# Mutating a minibinder against an ArsR-type helix-turn-helix domain

The target was an ArsR-type helix-turn-helix domain from a protein of candidate-phylum bacteria.

Target sequence: MKCTQKSDLESISNILTIVSQPNRLQIICLLNKGELCVCKITDALDLKQNLISHHLNLLKNIGLLNTRREGKNIFYSLDKATYKIFQKNIKNIFSL

The site was mostly helical, combining a hydrophobic surface (including Leu9, Leu16, Leu25, Ile90 and Phe94) with polar residues such as Thr17, Asn32 and Lys80. The binder had 65 residues in three helices.

Starting design: SDPIDELKEVFKDFFKNARKVAKKLAGKDGDDDISDDELIKFLKELFGEFADVFIEVFKFIVANS

In silico complex, binder last:
């Protein structure tokens, strides 16, 4: 029998580990207020843009961010559907 | 169970990092962490409408420690 619960726990642990880095926590906080382009996120955090782009890429790769292209600008937003699934899975695991 | 305990530890590390960010943003110094109420406020600022699950897990971990 496959240990499905262990695989789900590892996925949640990976997501939590990636979001827990202080710069990524601050990015999530900013995006909770609405979508932003990279330049606005860079201005808010006073970090180099290549570092911000690296963080955004990591968050996008685990499914937490969406992108929208408007001309030459790329806007990032939280993926609410993915977050709801994450939330549901945590509640099920902890019986909350 | 071992897998659930591992996830609890990952959540504890997450809350530890969230406290560090909240403490820095509040301008606090010294050795003491922020209060549990201050952490809960920060989780609401951090996640907005999705904060409840993190707050529930935090309370669950505190109640069982």
């Amino acid at each position: 029998m496959k240990c499905t619960q262990k695989s789900d726990l590892e996925s949640i642990s990976n997501i939590l580990t990636i979001v827990s880095q202080p710069n990524r926590l601050q990015i999530i906080c900013l995006l909770n207020k609405g979508e932003l382009c990279v330049c606005k996120i860079t201005d808010a955090l006073d970090l180099k843009q290549n570092l911000i782009s690296h963080h955004l890429n990591l968050l996008k790769n685990i499914g937490l961010l969406n992108t929208r292209r408007e001309g030459k600008n790329i806007f990032y937003s939280l993926d609410k559907a993915t977050y709801k699934i994450f939330q549901k899975n945590i509640k099920n695991i902890f019986s909350l | 169970s071992d897998p659930i305990d591992e996830l609890k530890e990952v959540f504890k590390d997450f809350f530890k990092n969230a406290r560090k960010v909240a403490k820095k943003l509040a301008g606090k110094d010294g050795d003491d962490d922020i209060s549990d109420d201050e952490l809960i406020k920060f989780l609401k600022e951090l996640f907005g409408e999705f904060a409840d699950v993190f707050i529930e897990v935090f309370k669950f971990i505190v109640a069982n420690s």

All structures and binding effects here are model predictions, and experiments might show otherwise. Each variant was made from, and compared with, the best design so far, called the working design. Mutations always refer to the binder.

## Lysine in place of Val10

Val10, in the binder's first helix, lay against target Ser13 and Leu16. Lysine there was predicted to be tolerated, without improving on the starting design. It kept the Ser13 contact and exchanged packing on Leu16 for a hydrogen bond to Thr17, perhaps an even trade.

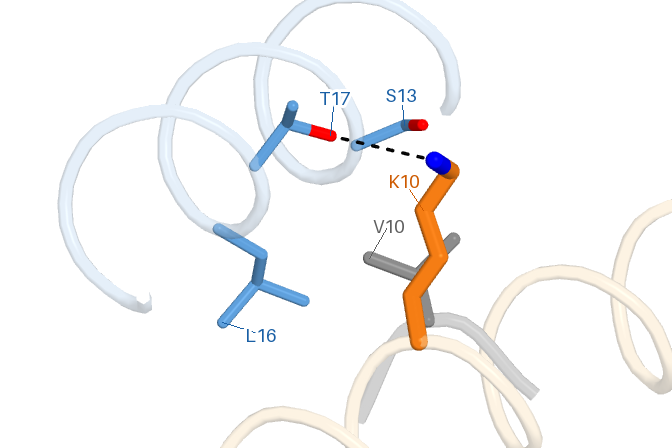
Lysine in place of Val10 near Ser13, Leu16 and Thr17, with the old side chain gray, the new one orange and target residues blue. These views use one predicted model apiece and draw its polar contacts as dashes; the description keeps to bonds found in a majority of the models.

## Arginine in place of Ile4

Ile4, early in the first helix, only grazed target Leu9, Ile93 and Phe94. The arginine variant was a better predicted binder and became the working design. Arg4 rested on Ile93 and Phe94, probably because its long side chain could reach a surface that isoleucine could not.

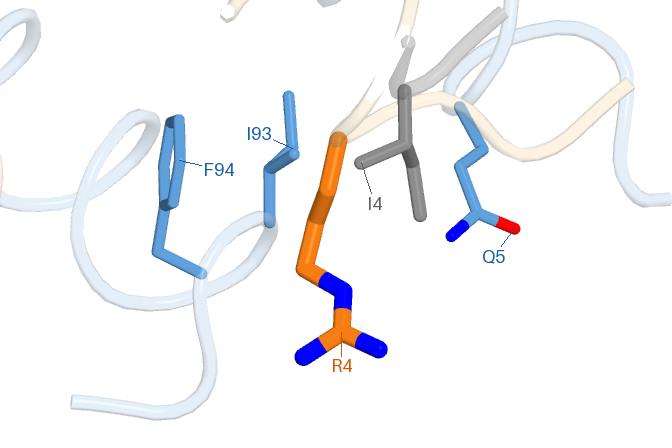
Arginine in place of Ile4, with target Gln5, Ile93 and Phe94.

## Serine in place of Asp2, leucine in place of Phe14, isoleucine in place of Leu46

Asp2 had no lasting target contact. Phe14, in the first helix, covered target Leu16, Val19, Ser20 and Leu25, while Leu46, in the second, met Leu25, Ile28 and Cys29.

This variant was expected to be a stronger binder, and all three mutations were carried forward. Yet Ser2 made no contact, Leu14 retained only Ser20, and Ile46 merely brushed the target. Binder Arg4 gained hydrogen bonds to Ser95 and the Ile93 backbone, so the smaller side chains may have let the binder settle differently. No single mutation could be credited.

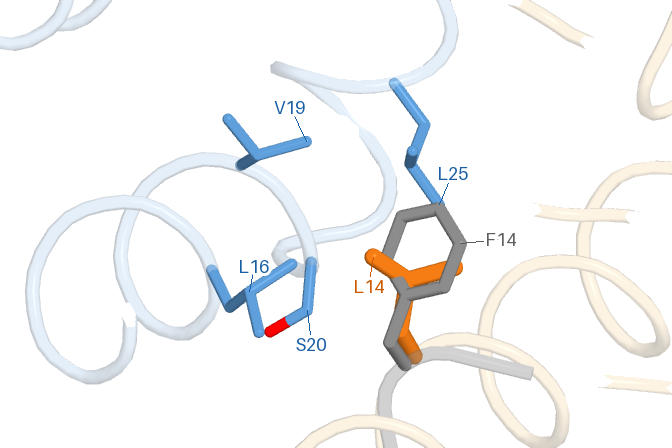
Leucine in place of Phe14, with target Leu16, Val19, Ser20 and Leu25.

## Asparagine in place of Leu25

The binder's Leu25, in the first helix, just reached target Gln26. Asparagine left predicted binding about the same and was not kept. Its amide formed a hydrogen bond to Gln26, which may be worth little where water competes for the same groups.

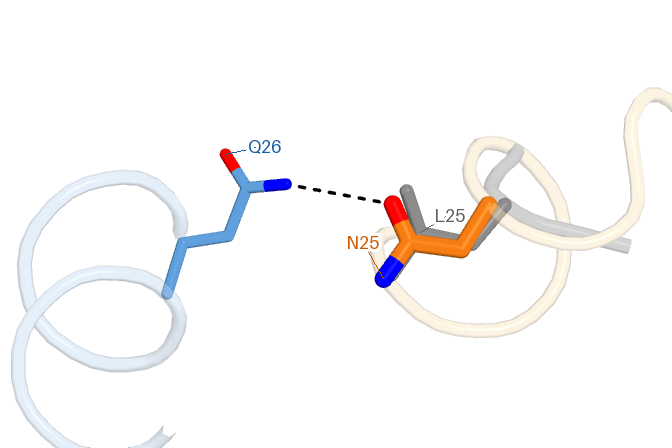
Asparagine in place of binder Leu25, beside target Gln26.

## Glutamate in place of Lys41

Lys41, in the second helix, made no persistent contact with the target. Reversing its charge was predicted to be neutral, and lysine stayed. Glutamate also lay clear of the target, which probably explains the indifference.

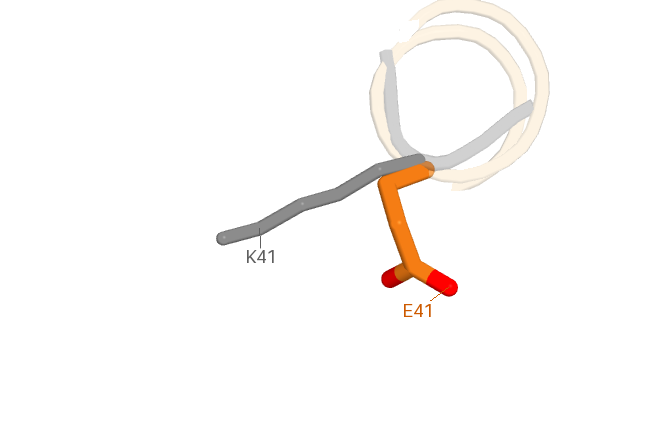
Glutamate in place of Lys41, with no target residue near enough to draw.

## Arginine in place of Phe11, tyrosine in place of Val21 and Glu49, tryptophan in place of Phe54

In the first helix, Phe11 contacted target Leu16, Ile90 and Phe94, and Val21 touched Pro22 and Gln26. Glu49, in a loop, formed a salt bridge with target Lys80, and Phe54, in the third helix, met Phe86.

The combination was predicted to be severely damaging and was rejected. It could not be placed reliably on the target, so its contacts were unknown. Burying a charge at position 11 was a plausible cause, as was crowding by the larger rings.

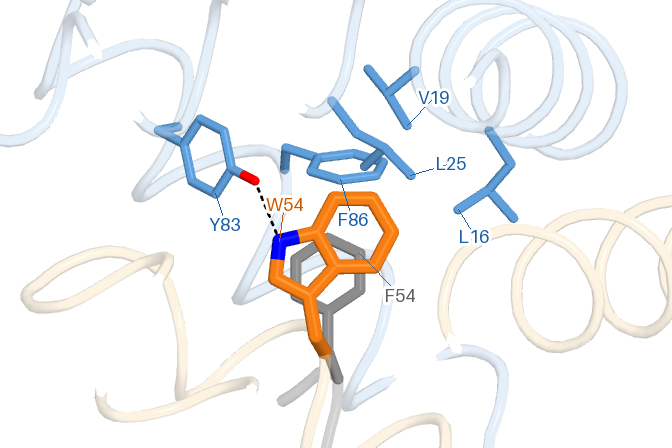
Tryptophan in place of Phe54, with target Leu16, Val19, Leu25, Tyr83 and Phe86.

## Alanine in place of Glu56

Glu56, in the third helix, skimmed target Lys91 and Leu96. Alanine was predicted to be tolerated but offered no reason to change the working design. It remained marginally in touch with Leu96, and the lost carboxylate had apparently contributed little.

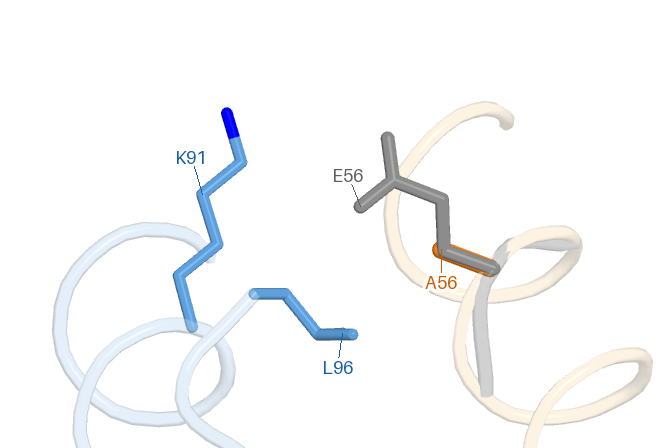
Alanine in place of Glu56, near target Lys91 and Leu96.

## Phenylalanine in place of Glu6

Glu6, in the first helix, lay at the fringe of target Leu9. With phenylalanine, expected binding was essentially unchanged, and the mutation was dropped. The ring did settle against Leu9 and Ser13, but extra contact at this edge seemed to add little.

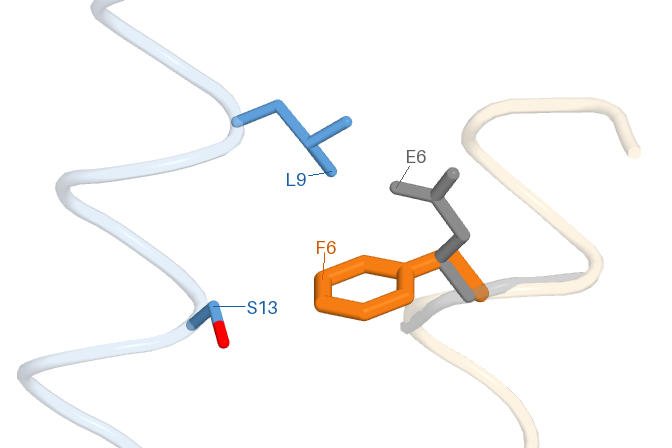
Phenylalanine in place of Glu6, with target Leu9 and Ser13.

## Leucine in place of Arg4, methionine in place of Ile46, alanine in place of Glu49, isoleucine in place of Phe50

Arg4 engaged target Ile93, Phe94 and Ser95, while Ile46 lightly touched the patch around Leu25. In the loop, Glu49 paired with target Lys80, and Phe50 lay against Lys80, Tyr83 and Lys84.

The set was predicted to be tolerated, though it was not adopted. Arg4's hydrogen bonds and the salt bridge disappeared, while Met46 packed against target Leu25 and Ile50 against Tyr83 and Gln87. Either the new packing compensated, or the polar contacts had mattered little.

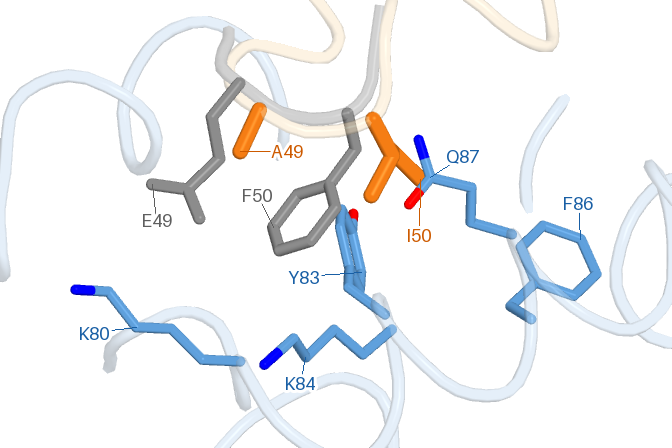
Isoleucine in place of Phe50 and alanine in place of Glu49, with target Lys80, Tyr83, Lys84 and Gln87.

## Valine in place of Arg4, glutamine in place of Phe47 and Phe50, asparagine in place of Val53

Arg4 and Phe50 began with the same partners as before. Phe47, in the second helix, touched target Val19 and Ile28, and Val53, in the third, touched Gln87, Ile90 and Lys91.

This was a much poorer predicted binder and was discarded. Val4 kept only Phe94, Gln47 made a backbone hydrogen bond to Gln87, and Gln50 and Asn53 scarcely reached the target. Replacing three neighbouring hydrophobic residues with amides probably stripped away too much packing, although their separate effects were unknown.

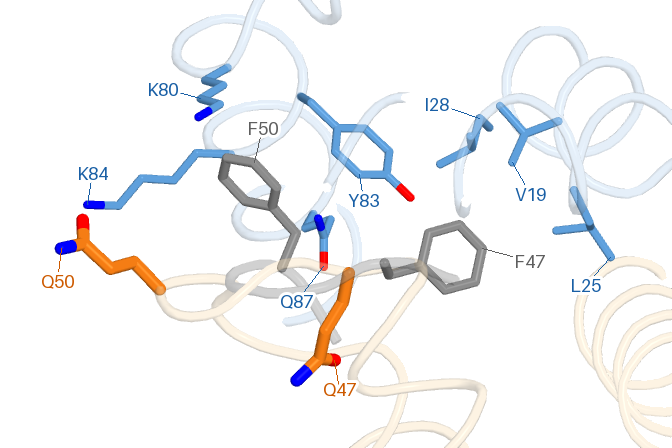
Glutamine in place of Phe47 and Phe50, with target Val19, Ile28, Tyr83, Lys84 and Gln87.

## Alanine in place of Glu6, lysine in place of Val10, threonine in place of Ala18, isoleucine in place of Val53

In the first helix, Glu6 and Ala18 grazed target Leu9 and Leu25, respectively, and Val10 rested on Leu16. Val53 still met target Gln87, Ile90 and Lys91.

Together these mutations were predicted to be advantageous, giving a new working design. Ala6 made no contact and Thr18 remained marginal. Lys10 added a hydrogen bond to Thr17 while retaining Leu16, and Ile53 kept valine's partners, perhaps filling the space better. Lysine alone had been neutral earlier, so the gain probably depended on the other mutations or the changed background.

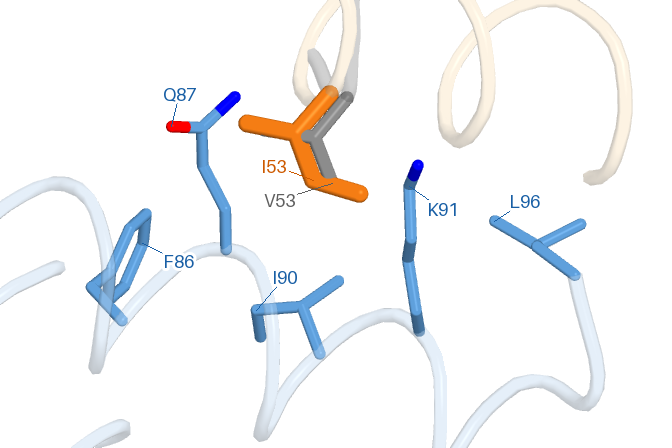
Isoleucine in place of Val53, with target Gln87, Ile90 and Lys91.

## Alanine in place of Pro3

Pro3 began the first helix and leaned on target Leu9. Alanine made no appreciable difference to predicted binding, so proline remained. The same contact survived, suggesting that it did not require the ring.

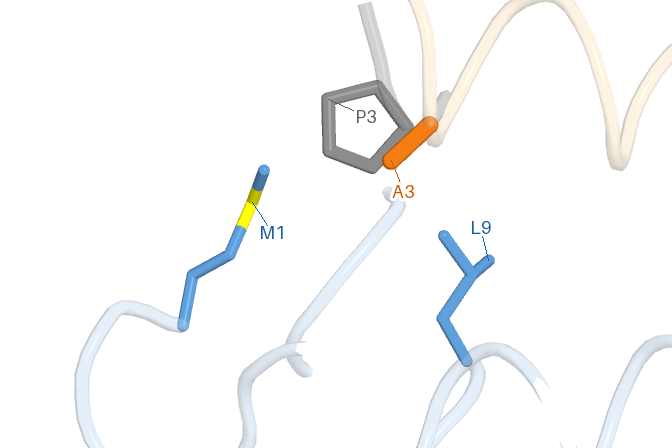
Alanine in place of Pro3, near target Met1 and Leu9.

## Isoleucine in place of Leu7 and Phe50, tyrosine in place of Leu14, alanine in place of Asn17

Leu7, in the first helix, sat among target Leu9, Ile12, Ser13, Ile93 and Phe94. Leu14 touched target Ser20, while Asn17 hydrogen-bonded to that residue's backbone and met Pro22. Phe50 contacted target Leu78, Lys80 and Tyr83.

The variant was expected to be a far weaker binder and was abandoned. Ile7 lost Ser13 and Ile93, Ala17 lost the hydrogen bond, and Ile50 held only Tyr83, although Tyr14 made broader contact than leucine had. Because isoleucine at 50 had appeared in a tolerated variant, the first-helix mutations were the likelier causes.

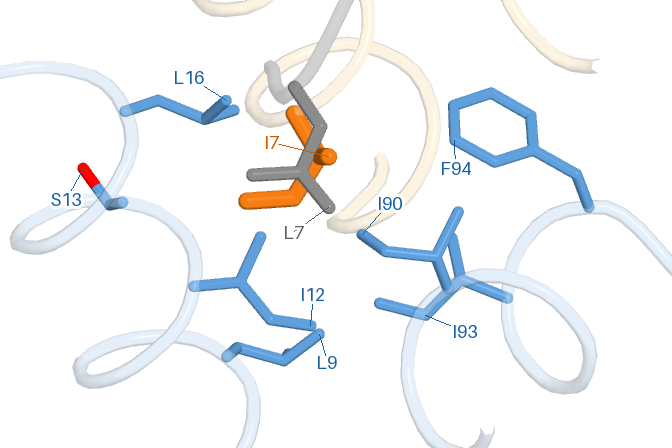
Isoleucine in place of Leu7, with target Leu9, Ile12, Ser13, Ile93 and Phe94.

## Glutamine in place of Glu56

Glu56 still lay just within reach of target Lys91 and Leu96. Glutamine was predicted to be neutral and was not retained. Its contacts were equally faint, supporting the inference that this charge was dispensable.

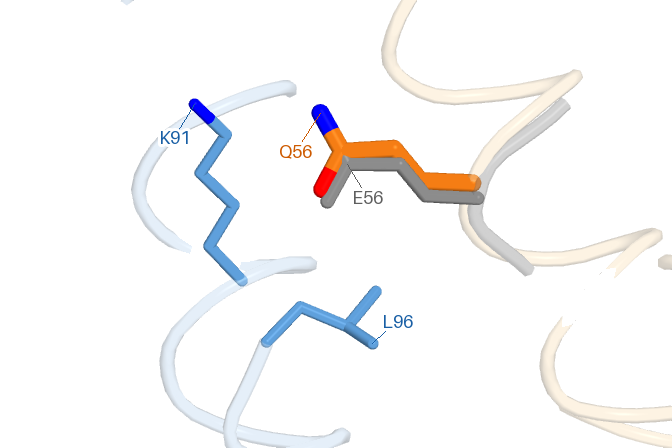
Glutamine in place of Glu56, near target Lys91 and Leu96.

## Asparagine in place of Leu25, glycine in place of Phe42, leucine in place of Phe60

Binder Leu25 and the second helix's Phe42 had no stable target contacts, whereas Phe60, in the third helix, covered target Phe94 and Leu96. Predicted binding held level, and the working design stood. Asn25 again bonded to Gln26, Gly42 touched no target residue, and Leu60 retained Phe94, which may have been sufficient.

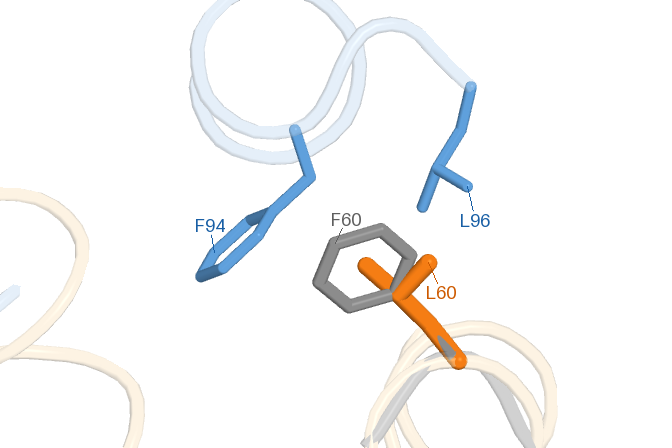
Leucine in place of Phe60, with target Phe94 and Leu96.

## Tyrosine in place of Arg4, glutamine in place of Glu45, leucine in place of Phe50

Arg4 bonded to the target's Ile93 backbone and rested on Phe94. Glu45, in the second helix, made a backbone hydrogen bond to target Asn32 and a salt bridge with Lys33. Phe50 met target Leu78, Lys80 and Tyr83.

This variant was a poorer predicted binder and was set aside. Tyr4 packed against Ile93 and Phe94 without hydrogen bonding, Gln45 lost both polar interactions, and Leu50 kept only Tyr83. These losses may have added up.

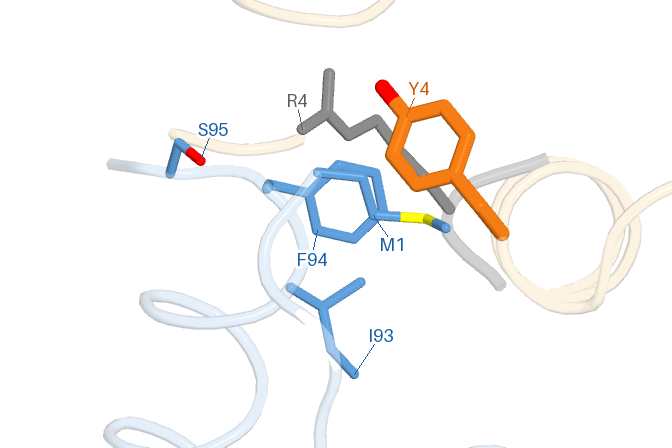
Tyrosine in place of Arg4, with target Ile93, Phe94 and Ser95.

## Glutamine in place of Glu45

This mutation, made alone, changed the partner of target Asn32 and Lys33. It was predicted to be tolerated, but glutamate stayed. The backbone bond to Asn32 survived and the salt bridge did not, suggesting that the preceding variant's decline involved position 4 or 50.

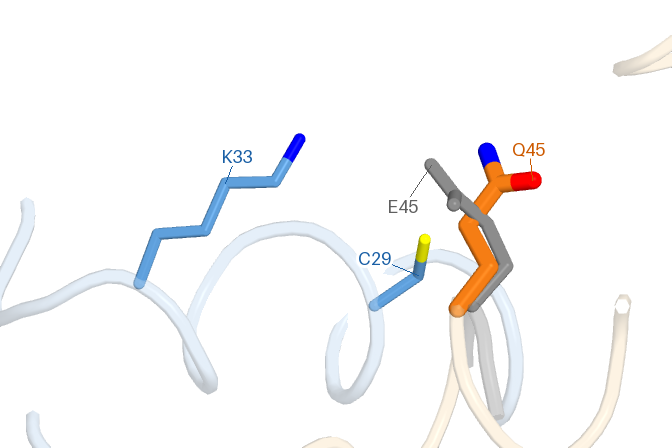
Glutamine in place of Glu45, near target Cys29 and Lys33.

## The final design and what the target favors

The best design carried Ser2, Arg4, Ala6, Lys10, Leu14, Thr18, Ile46 and Ile53. It was a far better predicted binder than the starting design, with a confidently modelled interface.

Final design: SSPRDALKEKFKDLFKNTRKVAKKLAGKDGDDDISDDELIKFLKEIFGEFADIFIEVFKFIVANS

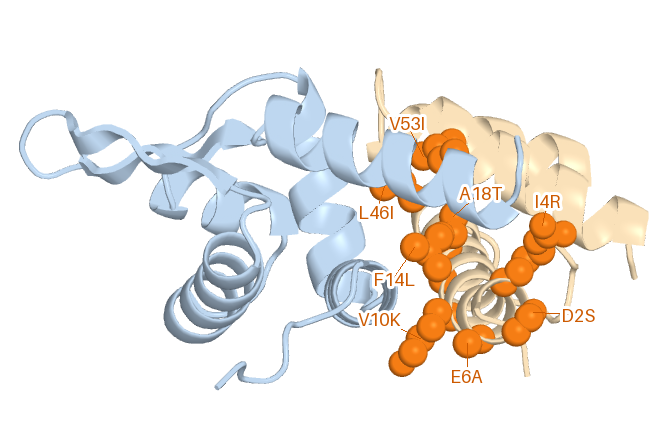
The final complex, with the target pale blue, the binder pale orange and side chains that differ from the start as orange spheres.

The predictions favor a hydrophobic centre: binder Leu7 and Phe11 against target Leu9, Leu16, Ile90 and Phe94, with Phe47 against Val19 and Ile28, Ile53 against Ile90, and Phe54 against Phe86. Position 50 appears to suit a hydrophobic side chain beside target Tyr83, though not necessarily an aromatic one. Most of this evidence came from combined mutations.

Around that centre, the predictions favor long or polar side chains: Arg4 reaching target Ile93 and Phe94, the only gain traced to a single mutation, along with Lys10 at Thr17 and Asn17 at the Ser20 backbone. The salt bridges seemed optional, and positions 3, 6, 25, 41 and 56 accepted substitutions. The predictions argue against putting charges or amides into the hydrophobic centre, or assuming that a larger ring with more contacts makes a better design.